Client: The target is a DUF4314 domain-containing protein from Spirochaetota.

Target sequence: MDYECDSTLAELKKRFPAGALVELVKMEDGDSPPMGAKGEVLHVDALGTVHVLWETGSTLGIIPSVDEIRLVSEAQGGGNG

Starting minibinder: SNISERELRELIEAIVEVLIAVQGPISPLQRRDLRRTLLRRYEYYGSEEYLRRYRREAVEELRRRQ

In silico complex, binder last:
Amino acid sequence: MDYECDSTLAELKKRFPAGALVELVKMEDGDSPPMGAKGEVLHVDALGTVHVLWETGSTLGIIPSVDEIRLVSEAQGGGNG
Amino acid sequence: SNISERELRELIEAIVEVLIAVQGPISPLQRRDLRRTLLRRYEYYGSEEYLRRYRREAVEELRRRQ
Repeated sequence: MDYECDSTLAELKKRFPAGALVELVKMEDGDSPPMGAKGEVLHVDALGTVHVLWETGSTLGIIPSVDEIRLVSEAQGGGNG
Repeated sequence: SNISERELRELIEAIVEVLIAVQGPISPLQRRDLRRTLLRRYEYYGSEEYLRRYRREAVEELRRRQ
């Protein structure tokens, strides 16, 4: 599916491709994974939601304007970069 | 926004059903998480317009795959 009506969507897909490893920095939801949880990006959908499989088993999605994640490979010093 | 709580739930369920049709079946946990994420989207924008746009685009994707 090709989404050309939202340039933010294209940027999100480039930053968070499927398989990217991320860490949860901020999410205010009673069912959120704990802060610092690790996850693997599944895909970015048409609304710009970043879908993640969290280490907890959760698949709760990231809304980038409200929630915050970071790429583990960008910040990871102890593992393989 | 003039959408009722019931109408919002119905819109969210319609989106979930179309997404399952496009992407295949999902687990009960994934379904619940998807509903919650869509609700958070509505709360963030304060309007159902993004959800209606998303449903429209998902329906179009479903038709392209068939």

Consultant: The structures and binding outcomes here all come from a computer model's assessment of the interface, and none is measured.

Client: The first candidate edits the binder from T to L at position 37 and R to F at position 40. How does it fare?

Consultant: It ranks worse than the starting design, which remains the incumbent. On the binder's second helix, T37 hydrogen bonds to the backbone of target G61, while R40 forms salt bridges with target D29 and D67. Neither new side chain can make those bonds, and the model cannot place the candidate reliably. Either edit could be responsible.

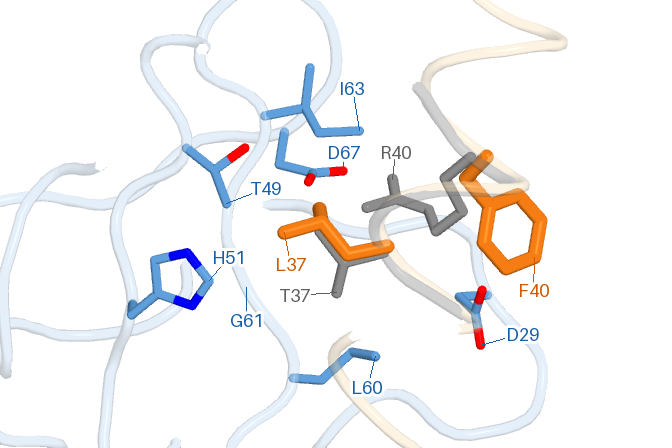
T to L at position 37 and R to F at position 40 near target D29, G61 and D67, with old side chains gray, new ones orange and target residues blue. In every panel, a dashed line is a polar contact in that particular model; the text counts only contacts that most of the models share.

Client: What about Q to F at position 23 with E to D at position 61?

Consultant: The pair is disfavored by the calculation. Binder Q23, on the first helix, only grazes target H43, and E61, on the third, has no lasting target contact. The candidate's placement becomes uncertain, which these sparse contacts do not explain.

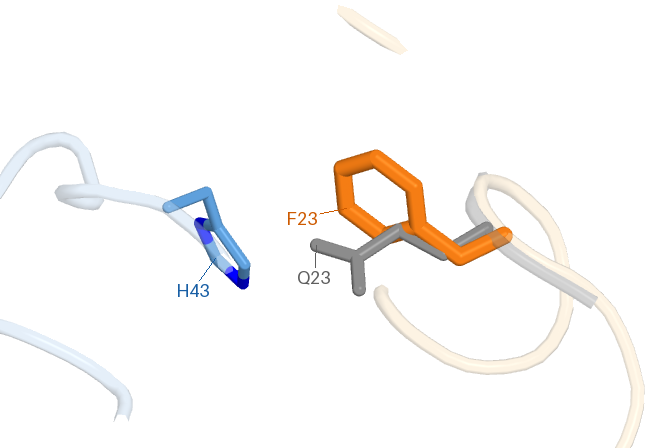
Q to F at position 23, beside target H43.

Client: And R to D at position 41 with R to M at position 64?

Consultant: This is expected to reduce affinity. Binder R41 lies against target L47 and I63 and hydrogen bonds to T49 and the L47 backbone, whereas binder R64 has no regular partner on the target. No dependable binding mode emerges. A short, negative aspartate may suit this acidic target poorly, though the two edits are not separated.

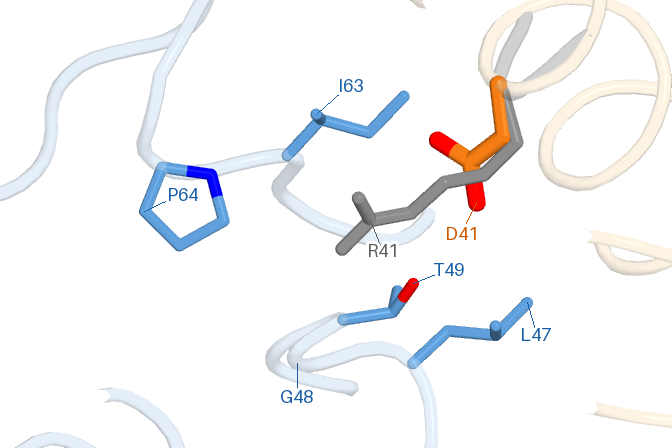
R to D at position 41, with target L47, T49 and I63.

Client: What does R to M at position 40 do alone?

Consultant: It is inferior by the score. Methionine keeps a long, flexible chain but lacks the charge that pairs with target D29 and D67, and the binder's position is left unresolved. Together with the phenylalanine candidate, this suggests that hydrophobic bulk cannot replace those salt bridges.

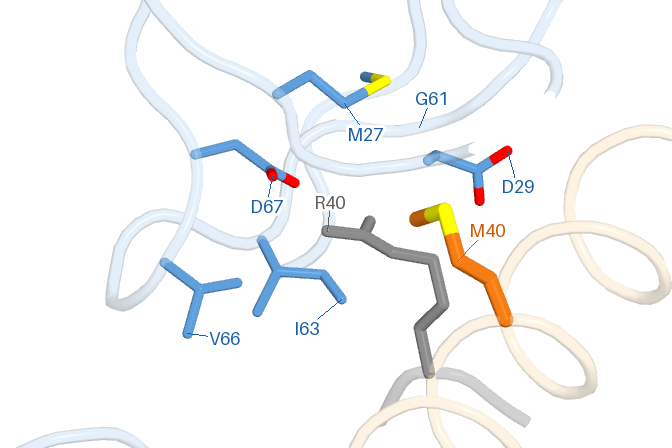
R to M at position 40, among target D29, I63 and D67.

Client: How about R to H at position 41 with Y to F at position 44?

Consultant: This is expected to enhance affinity greatly, and it becomes the incumbent, carrying both edits forward. Binder H41 still rests on target L47 but gives up arginine's hydrogen bonds and its contact with I63. Binder F44 covers target S65 and V66, as the tyrosine did. The binder also shifts on the target, so the gain may reflect a better seating of the second helix. This candidate alone cannot say which edit matters.

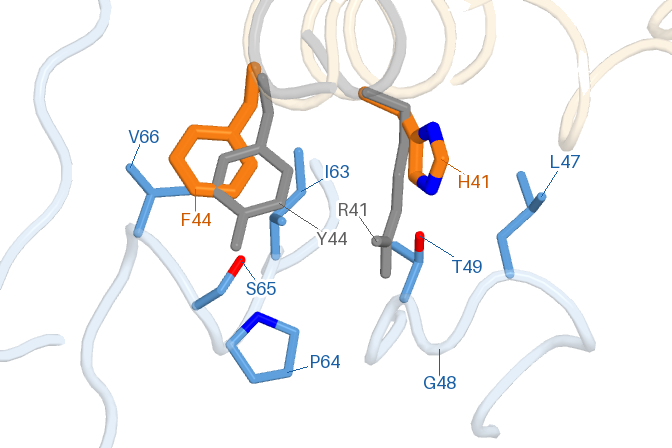
R to H at position 41 and Y to F at position 44, with target L47, S65 and V66.

Client: What happens with L to K at position 51 and Y to N at position 54?

Consultant: The candidate ranks far worse. On the binder's third helix, Y54 spreads across target D45, A46 and L47, while L51 just brushes L47. The edited binder has no convincing placement, perhaps because a charged lysine and a small asparagine cover that patch poorly.

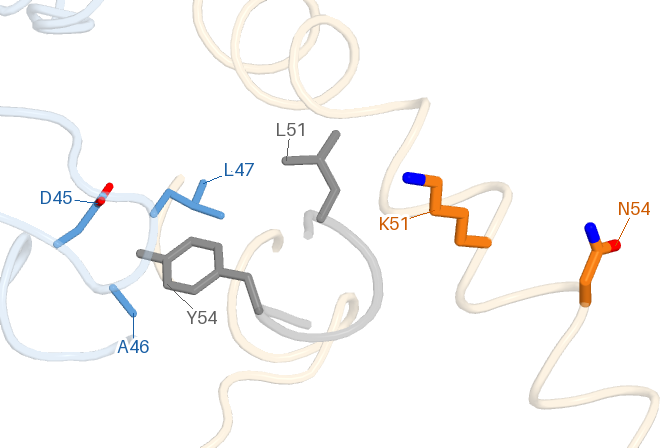
L to K at position 51 and Y to N at position 54, near target D45, A46 and L47.

Client: And D to L at position 33?

Consultant: It is strongly disfavored by the calculation. Binder D33, on the second helix, sits against target T59 and L60 and hydrogen bonds to the T59 backbone. Leucine's side chain cannot make that bond, which may be why the model no longer settles on a complex.

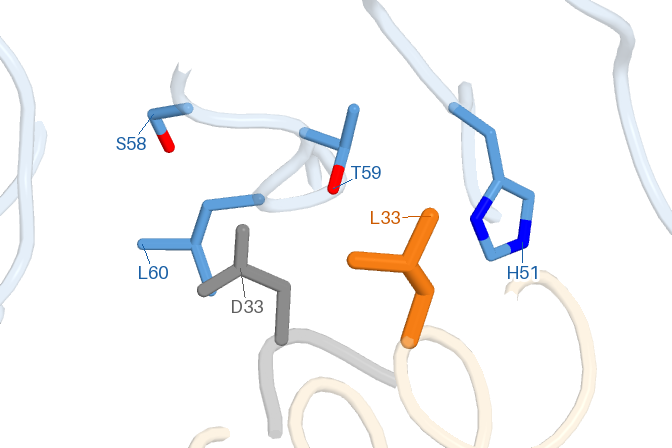
D to L at position 33, beside target S58, T59 and L60.

Client: What comes of L to Y at position 34 with R to I at position 36?

Consultant: It is far inferior by the score. Binder Y34 leans on target H51, which the leucine hardly reached, and binder Q30 picks up target T59. Binder I36 keeps contact with target L60 and meets D31, but arginine's salt bridge to D29 is gone. The added packing may not repay that loss, or the tyrosine may itself be costly.

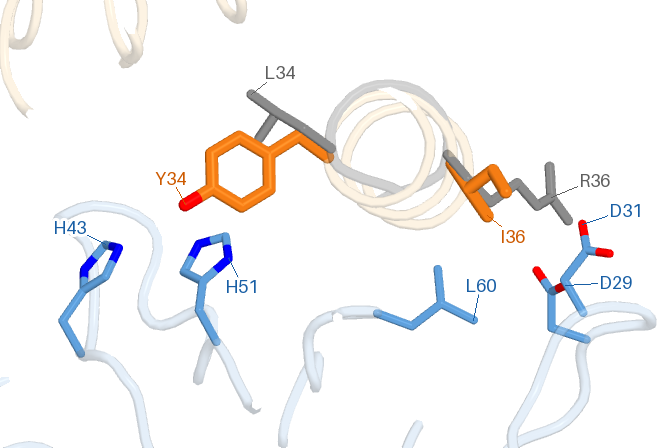
L to Y at position 34 and R to I at position 36, with target D29, D31, H51 and L60.

Client: How does R to Y at position 36 with F to T at position 44 compare?

Consultant: It is expected to reduce affinity sharply. The edits remove both the charge that pairs with target D29 and the ring that covers target S65 and V66. Either loss could matter, and the modelled complex is too uncertain to show new contacts.

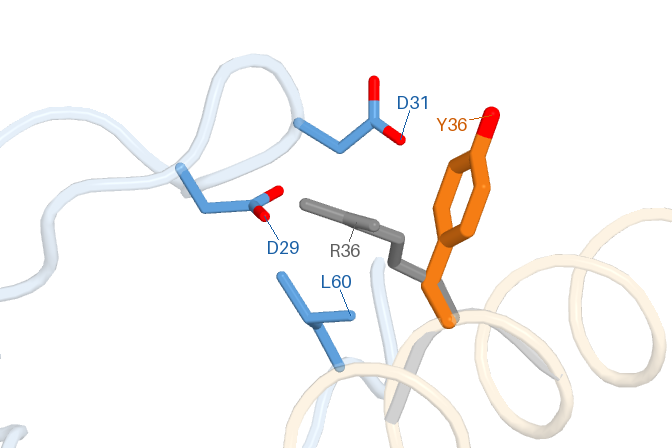
R to Y at position 36, near target D29, D31 and L60.

Client: What about P to R at position 25 and S to V at position 47?

Consultant: That ranks far worse. Both are binder loop positions without consistent target contact before or after. Elsewhere, binder H41 gains a hydrogen bond to the backbone of target L47, and binder Y45 meets target I63, so the contacts do not explain the drop. The loops might help set the arrangement of the helices.

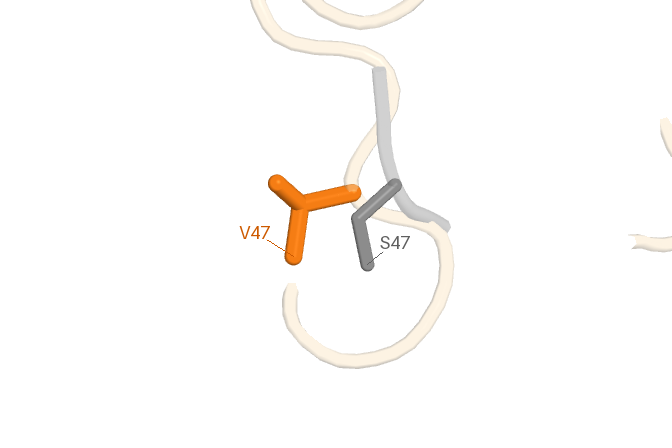
S to V at position 47, with no target residue close enough to draw.

Client: And Y to L at position 50?

Consultant: It is favored by the calculation, so L50 joins H41 and F44 in the new incumbent. This third-helix position only skims target L47 with either side chain. Leucine generally suits helices and may help the binder's own structure, but its contacts offer no explanation.

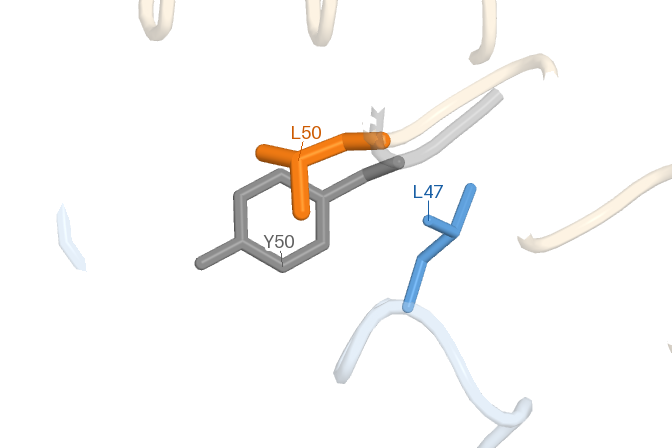
Y to L at position 50, beside target L47.

Client: What does L to M at position 34 do?

Consultant: It is far inferior to the incumbent by the score. Binder L34 has a glancing contact with target H51, which methionine does not maintain. That seems too little to explain the drop, so leucine's shape may matter in supporting the second helix. The earlier candidate with tyrosine here fits that reading.

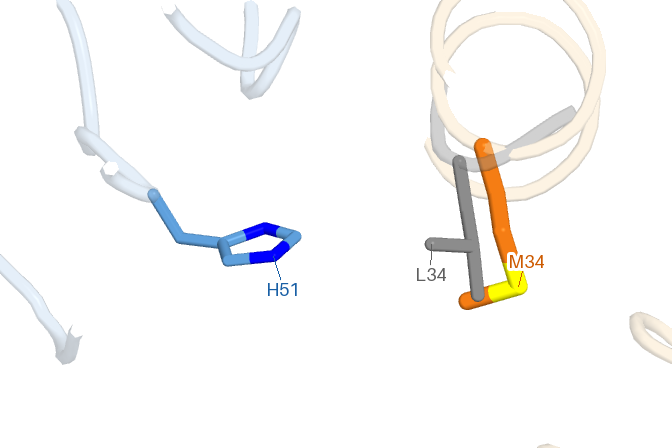
L to M at position 34, near target H51.

Client: What about going back from F to Y at position 44?

Consultant: It ranks about the same, and the incumbent keeps F44. In this design the phenylalanine touches target V66, while tyrosine reaches S65 as well. Either ring appears adequate, which points to H41 as the likelier source of the earlier gain, although L50 is now present too.

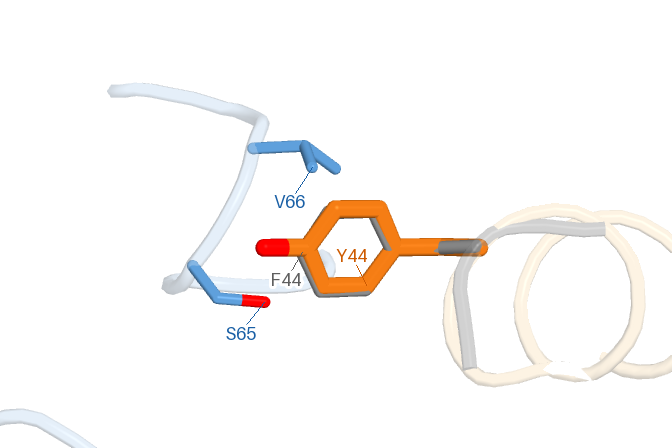
F to Y at position 44, with target S65 and V66.

Client: And F to Q at position 44 with L to F at position 50?

Consultant: The calculation strongly disfavors it. Glutamine replaces the ring on target V66 with a flexible polar chain, while phenylalanine adds bulk near target L47, and no reliable complex results. As with the threonine candidate, losing the ring at binder position 44 is a plausible cause, but both carry a second edit.

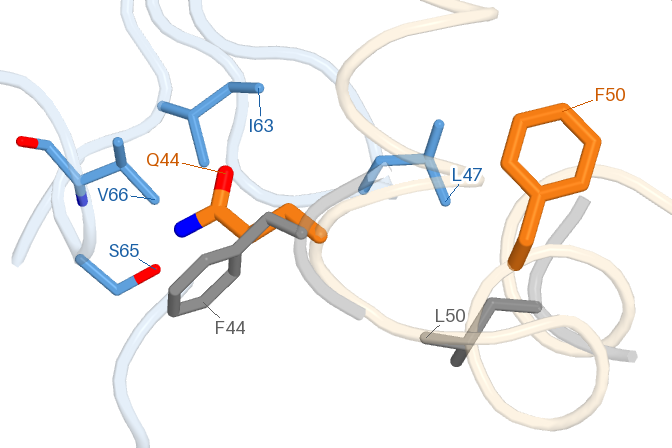
F to Q at position 44 and L to F at position 50, near target L47, S65 and V66.

Client: How does Y to F at position 54 fare?

Consultant: It ranks worse. The ring still lies over target D45, A46 and L47, and binder H41 adds a contact with target I63. The hydroxyl may be useful beside D45: it hydrogen bonds there in the starting design, though that bond is not seen in the incumbent.

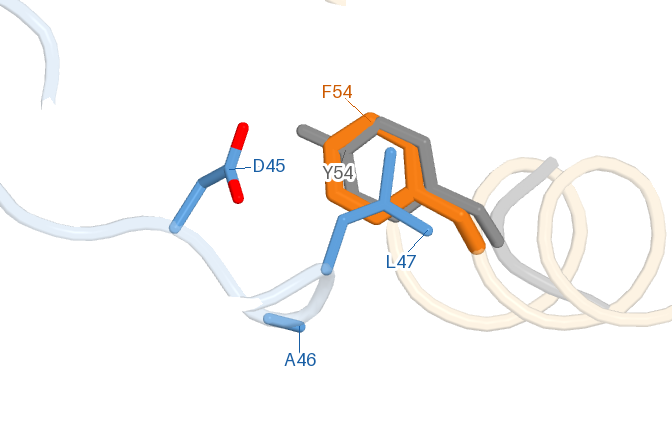
Y to F at position 54, with target D45, A46 and L47.

Client: What about H to L at position 41?

Consultant: It is expected to reduce affinity substantially. Histidine sits against target L47, whereas with leucine the binder has no well-defined placement. Hydrophobicity alone seems insufficient, and histidine's compact, flat, polar ring may be what fits.

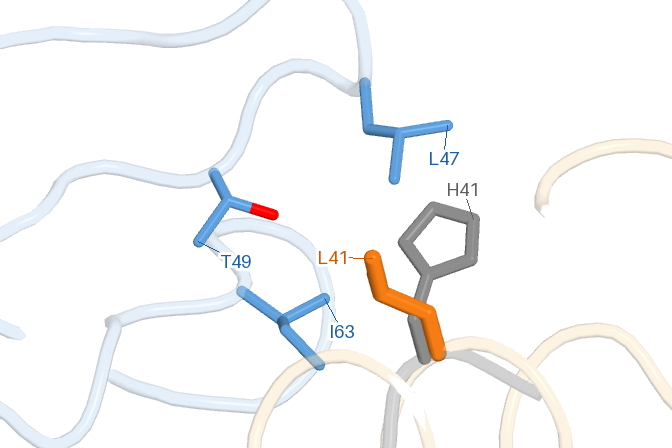
H to L at position 41, among target L47, T49 and I63.

Client: And R to V at position 36 with Y to M at position 45?

Consultant: This ranks far worse. In the incumbent, R36 forms salt bridges with target D29 and D31 and lies along L60, while binder Y45 rests on target I63 and hydrogen bonds to S65. The replacements give up those polar interactions, and the binding mode becomes unclear. Their separate costs are unknown.

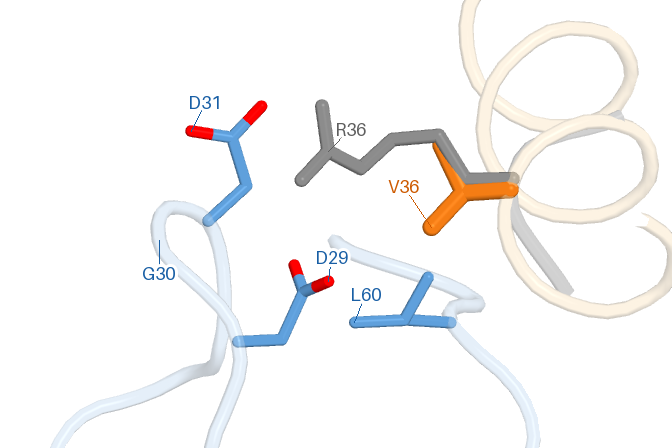
R to V at position 36, near target D29, D31 and L60.

Client: Which design is best overall, and what does this target want?

Consultant: The best carries R to H at position 41, Y to F at position 44 and Y to L at position 50. It ranks far better than the start, and its interface is predicted with confidence.

Final sequence: SNISERELRELIEAIVEVLIAVQGPISPLQRRDLRRTLLRHYEFYGSEELLRRYRREAVEELRRRQ

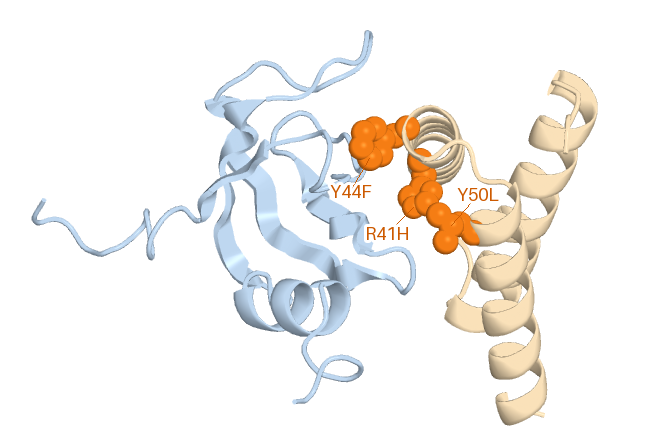
The whole final complex, with the target pale blue, the binder pale orange and side chains that differ from the start as orange spheres.

Consultant: The predictions favor an interface carried by the binder's second helix. D33 and T37 supply short polar side chains that hydrogen bond to the target backbone at T59 and G61, with D33 also bonding to target S58. R36 and R40 supply positive charge for the target's acidic D29, D31 and D67. Single edits support D33 and R40, while the evidence for R36 and T37 comes from paired edits.

Further along the binder, the calculation favors histidine at 41 against target L47, and phenylalanine or tyrosine at 44 over target V66. Binder Y45 meets target I63 and S65, though it is never edited alone. On the third helix, leucine is preferred at 50, and tyrosine at 54 over target D45, A46 and L47.

The predictions argue against swapping the polar anchors for hydrophobic side chains or giving up the aromatic rings. They also favor keeping binder L34 and the loop pair P25 and S47, since a position with little target contact is not necessarily free to change.